Fitting a minibinder to a DUF4158 domain

How can a small helical protein grip a surface where positive and negative charges lie among hydrophobic side chains? That is the problem posed by this site on a DUF4158 domain-containing protein from Actinomycetes. All structures and effects here come from computational prediction, and real binding may differ.

Target sequence: MARLRSFPEIGRVELIRHFTLTDADEAFLRKFRTGRNLFGAAVQLCALPWLGYVPDDVSSAPAAAVGRLSQCLGVPMGELRDYGARSQTRTDHLREIAAYAGWRCAAGTMSSSPSRCGA

Starting binder, 90 residues: SEEATLEFRYNVSIIARRLERRGKSAKKLLRALYRFGRKFLKENPDVSEKEIKKIIKSRVKFIMKHRGEYPNDYEGEEDEFEEYLEDDDQ

Folding the sequences together gives this model.
Amino acid sequence: MARLRSFPEIGRVELIRHFTLTDADEAFLRKFRTGRNLFGAAVQLCALPWLGYVPDDVSSAPAAAVGRLSQCLGVPMGELRDYGARSQTRTDHLREIAAYAGWRCAAGTMSSSPSRCGA
Amino acid sequence: SEEATLEFRYNVSIIARRLERRGKSAKKLLRALYRFGRKFLKENPDVSEKEIKKIIKSRVKFIMKHRGEYPNDYEGEEDEFEEYLEDDDQ
């Protein structure tokens, strides 16, 4: 479906709620060594709890979301352009990200502290 | 609100990274900002996330003025924070 390939528009509330990385999120993301992979993984990590899935064309992420993550991570916005267009790498990254996101939510539930998936 | 809290954390994290890139420590400034933020947001639940950047900028100026009399307590300058925070506005 075309909807699953590209990102929808984002409102300001969703932008702030889902595209604000925690310290733990950033620590996890640093395993991705290149700026391109770090940035693409960050977009996927934030998109998953927002949409319940990650669109195939990660580089189609809304400009506001890309800019917000670029500032937070210190990575130029242009690095996302070539992320994962045909790469098995994108799929492998998503598997790791989904496992992390599930663990983050489960750990928060068990500690009785609320967890913010994707935040 | 939750959005204002998240926007506050986001802006403070940008300040922290900018100082780290310049080789500066601002642990006292960041701690003061987080303490202020918790109290301010609790006391002002209706504040919009759009005003958070201005509130942080104003608080940074206040902290620097009152603790800048002891220069070894802070290594960042308010102009550096202001310029960095405005890059997102285009």

Each variant is made from the current lead, initially this starting design. Replacements are always in the binder.

Y10, in the binder's first helix, rests against target R68 and C72 and hydrogen-bonds to the R68 backbone. What does Y10D do? Predicted binding is far weaker, with no reliable docking. A short, charged aspartate probably cannot cover the surface that the ring does.

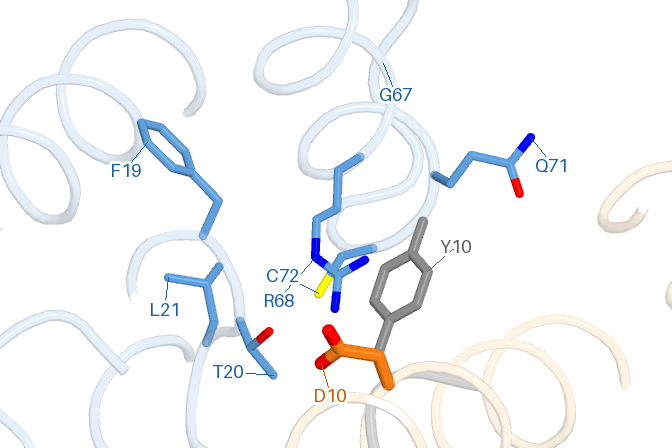
Y10D on the earlier pose near target R68 and C72, with the old side chain gray, the new one orange and target residues blue. In every panel, a dashed line is a polar contact in that particular model; the description keeps to bonds found in a majority of the models.

Binder R17, further along that helix, pairs with target E26 and hydrogen-bonds to the C72 backbone, but lies near the target's positive R30. How does R17M fare? It is predicted to bind far more weakly, and its placement is uncertain. Losing both polar links seems to outweigh any relief from repulsion.

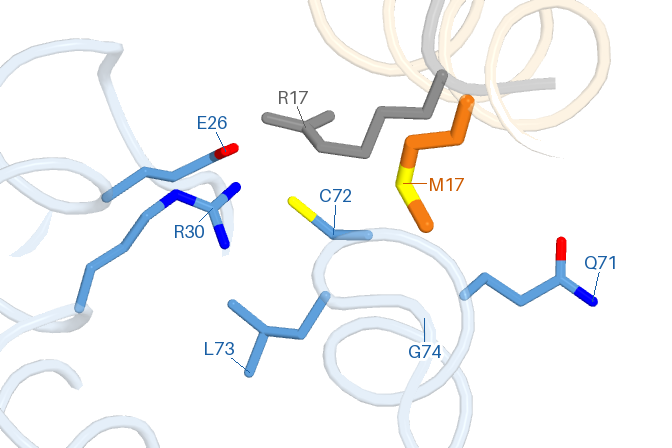
R17M on the earlier pose, near target E26, R30 and C72.

What of Y10F, which keeps the ring but removes the hydroxyl bonded to target R68? Predicted binding is weaker and the docking doubtful. The loss is smaller than with aspartate, suggesting that ring and hydroxyl both contribute.

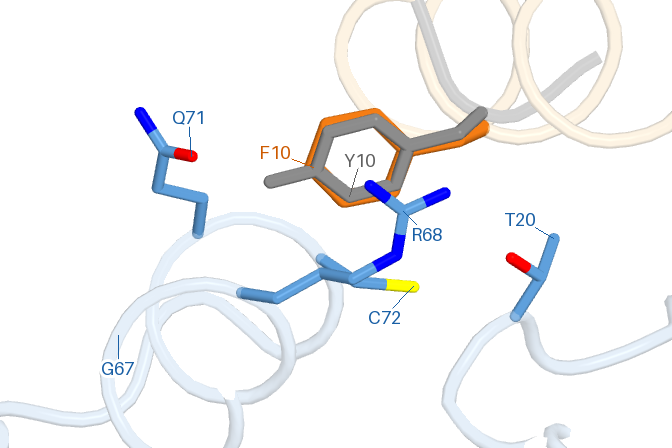
Y10F beside target R68, Q71 and C72.

Binder E2 forms a salt bridge with target R17, while Y84 in the fourth helix and D87 in the tail have no steady partners. What follows from E2F/Y84N/D87S? Predicted binding is much weaker, with no dependable pose. The lost bridge is a plausible cause, but the three replacements cannot be separated.

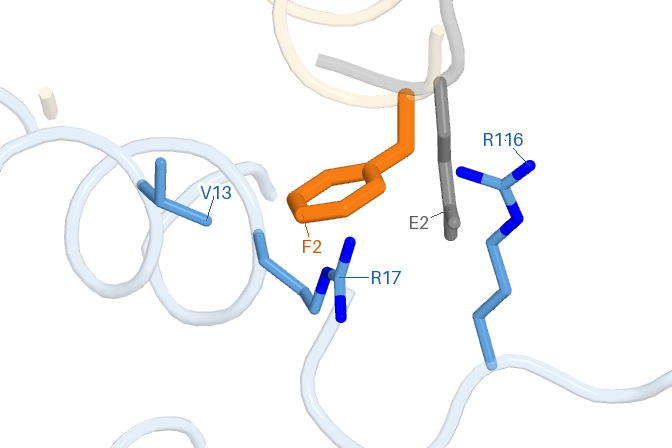
E2F on the earlier pose, near target V13 and R17.

Y34, in the binder's second helix, makes no lasting target contact. Does Y34R matter? Predicted binding is about the same, and the replacement is not kept. The arginine only grazes target D23, and binder K50 loses contact with target R12; both spots seem peripheral.

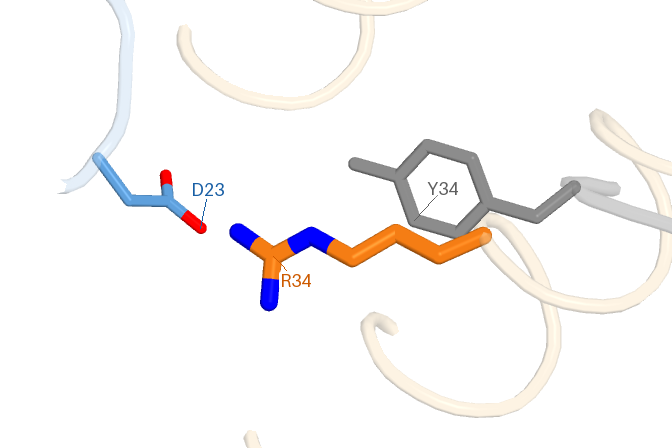
Y34R beside target D23.

R9, in the binder's first helix, only brushes target T22 and D23. What happens with R9Q? The variant is predicted to bind far more weakly and cannot be placed reliably. Such light contacts do not explain this, though a positive charge near D23 may help.

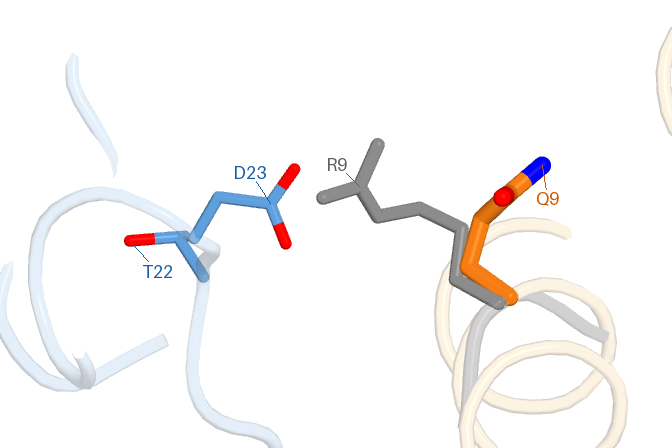
R9Q on the earlier pose, near target T22 and D23.

One turn away, binder L6 lies against target I16 and T20. How does L6H compare? Predicted binding is far weaker, with no settled arrangement. A polar ring probably suits this largely hydrophobic patch less well than leucine.

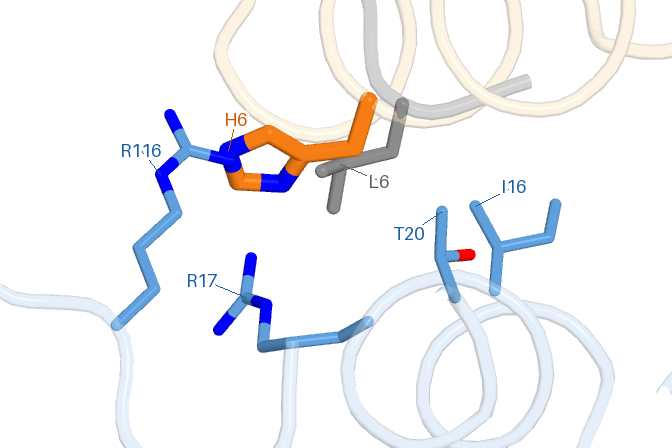
L6H on the earlier pose, near target I16 and T20.

D79, in the binder's fourth helix, has no steady target partner. What does the extra methylene of D79E do? Predicted binding is stronger, and this becomes the current lead. E79 has no partner either, but binder R17 gains contact with target L73. Any effect is presumably indirect.

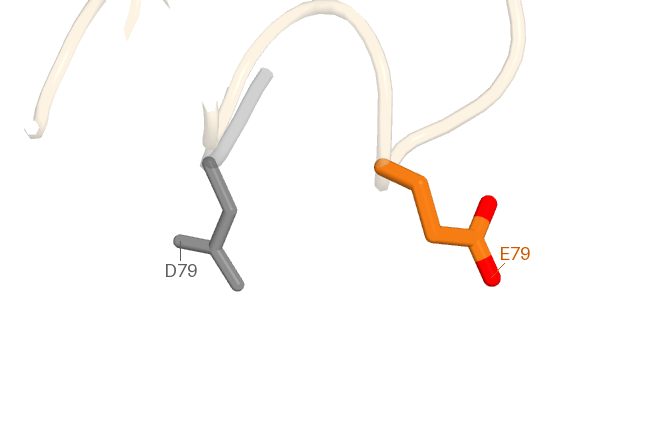
D79E with the old binder laid onto the new pose and no target residue close enough to draw.

Binder E7 pairs with target R68, Y10 covers target R68 and C72, and binder R17 engages target E26 and C72 through G74. What comes of E7R/Y10A/R17Q? Predicted binding is far weaker. The binder docks differently, with A10 against target L94 and Q17 bonded to the backbone of target V54. Removing several anchors together probably undoes the original fit.

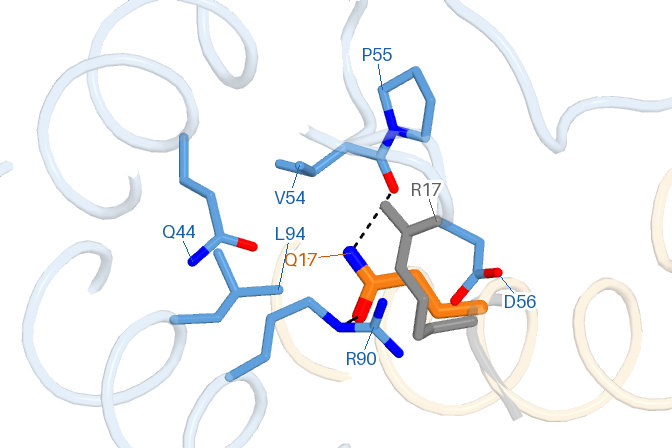
R17Q near target V54 and D56, with the old binder laid onto the new pose.

Binder L6 now touches target I16, R17 and T20, whereas binder E20 and D87 lack steady contacts. How does L6V/E20D/D87S do? It is predicted to bind much more weakly, without a convincing pose. Valine may be too short, although D87S, present in an earlier weakened variant, could also contribute.

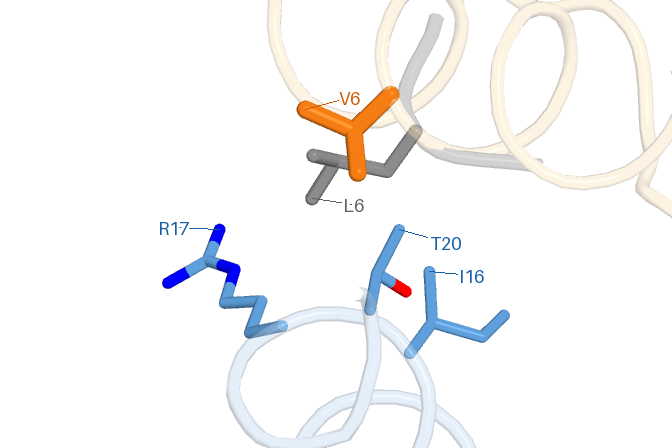
L6V on the earlier pose, near target I16, R17 and T20.

I14, in the binder's first helix, leans on target Q71. What is the effect of I14K? Predicted binding is far weaker and the docking unresolved. Lysine likely brings excess length and an unpaired charge to a close nonpolar contact.

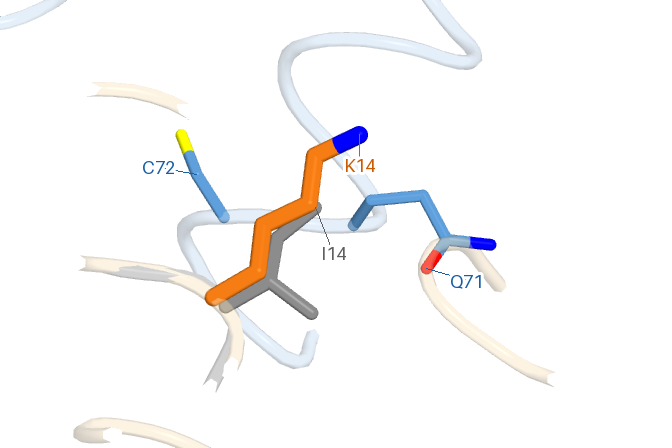
I14K on the earlier pose, near target Q71 and C72.

Binder E7 pairs with target R68, and E49, in the binder's third helix, pairs with target R12 and touches I16. What if both change along with partnerless E20, in E7L/E20D/E49Y? The variant is predicted to bind more weakly. In a different pose, L7 and Y49 both meet target Y53. The lost charges may have helped orient the binder.

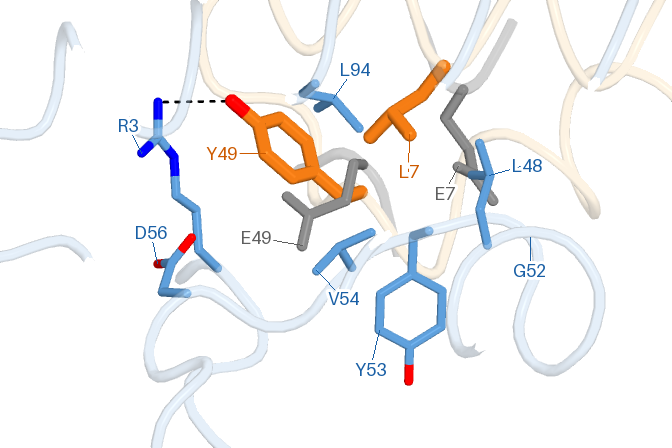
E7L and E49Y near target Y53, with the old binder laid onto the new pose.

L6F/E7Q/E49Q enlarges the side chain against target I16 and T20 and neutralizes the partners of target R68 and R12. What results? Predicted binding is far weaker, and no trustworthy pose emerges. Crowding, lost salt bridges or both could be responsible.

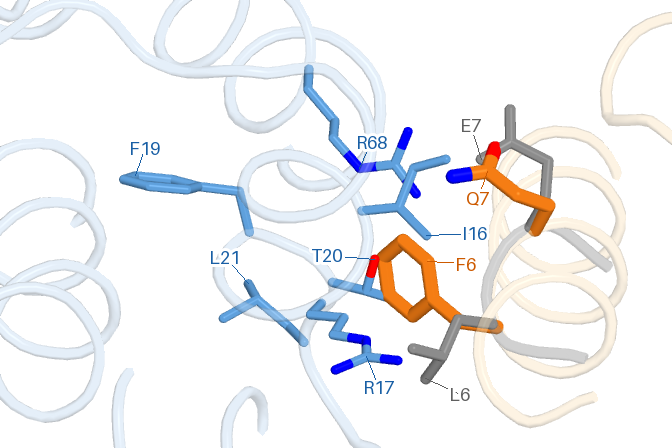
L6F and E7Q on the earlier pose, near target I16, T20 and R68.

What about I14V, which trims one carbon from the side chain against target Q71? The variant is predicted to bind more tightly and becomes the current lead. V14 touches both Q71 and C72, and binder S13 gains a hydrogen bond to target E26. A smaller, still nonpolar residue may let the helix settle closer.

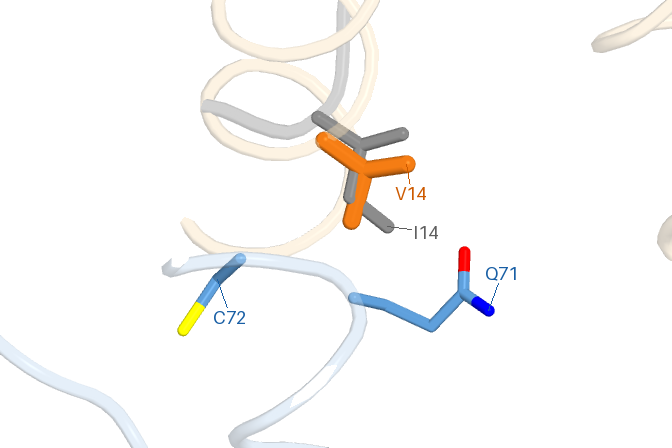
I14V beside target Q71 and C72.

Binder E3 touches target I16 and pairs with target R17, while binder E51 and Y84 have no steady contacts. Where does E3I/E51T/Y84L leave things? Predicted binding is stronger, and all three join the current lead. I3 lies against I16, while T51 and L84 remain partnerless. The pose shifts: binder E7 reaches target I16, R9 meets target T20, and S58 hydrogen-bonds to target D23. The salt bridges from binder positions 3 and 49 disappear, as does the S13 hydrogen bond. Isoleucine plausibly suits the hydrophobic I16, but its contribution is not isolated.

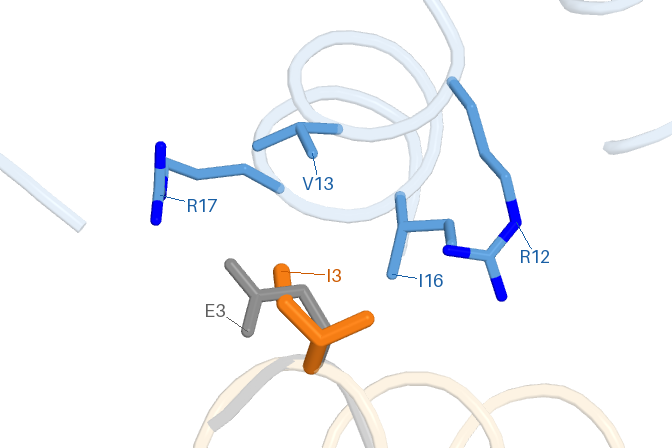
E3I beside target V13, I16 and R17.

H66, in the binder's third helix, rests on target R30, while binder N11 and Y74 lack regular partners. What does N11Q/H66Q/Y74F change? Predicted binding is essentially unchanged, so the current lead stands. Q66 keeps the R30 contact and adds a hydrogen bond, which may merely replace one to water.

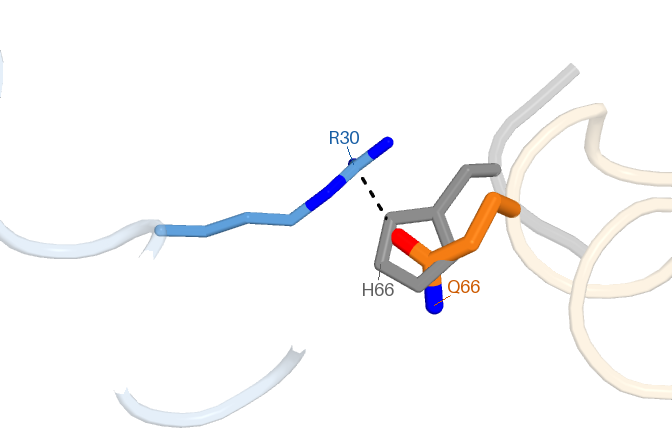
H66Q beside target R30.

The best design carries E3I/I14V/E51T/D79E/Y84L and is predicted to bind far more tightly than the start, with a confidently modelled interface. Its sequence: SEIATLEFRYNVSVIARRLERRGKSAKKLLRALYRFGRKFLKENPDVSEKTIKKIIKSRVKFIMKHRGEYPNDYEGEEEEFEELLEDDDQ

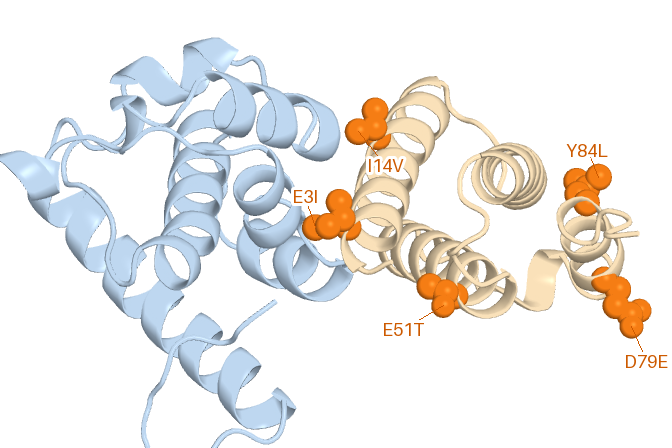
The final complex, with the target pale blue, the binder pale orange and side chains that differ from the start as orange spheres.

The predictions favor a first helix with nonpolar contacts flanked by charges: I3 and L6 against target I16, tyrosine at 10 over target R68 and C72, and a small hydrophobic residue at 14 against target Q71 and C72. Binder E2 and E7 pair with target R17 and R68, binder R17 pairs with target E26, and arginine is preferred to glutamine at 9. From the third helix, S58, R59, F62 and H66 cover the target stretch from D23 to R30, though none is varied alone.

The predictions disfavor histidine at binder position 6, lysine at 14, loss of the ring or hydroxyl at 10, and neutralizing 9 or 17. Removing the acid at 2 or 7 also looks risky, on the evidence of combined replacements only, whereas the salt bridges from 3 and 49 appear dispensable in the final pose.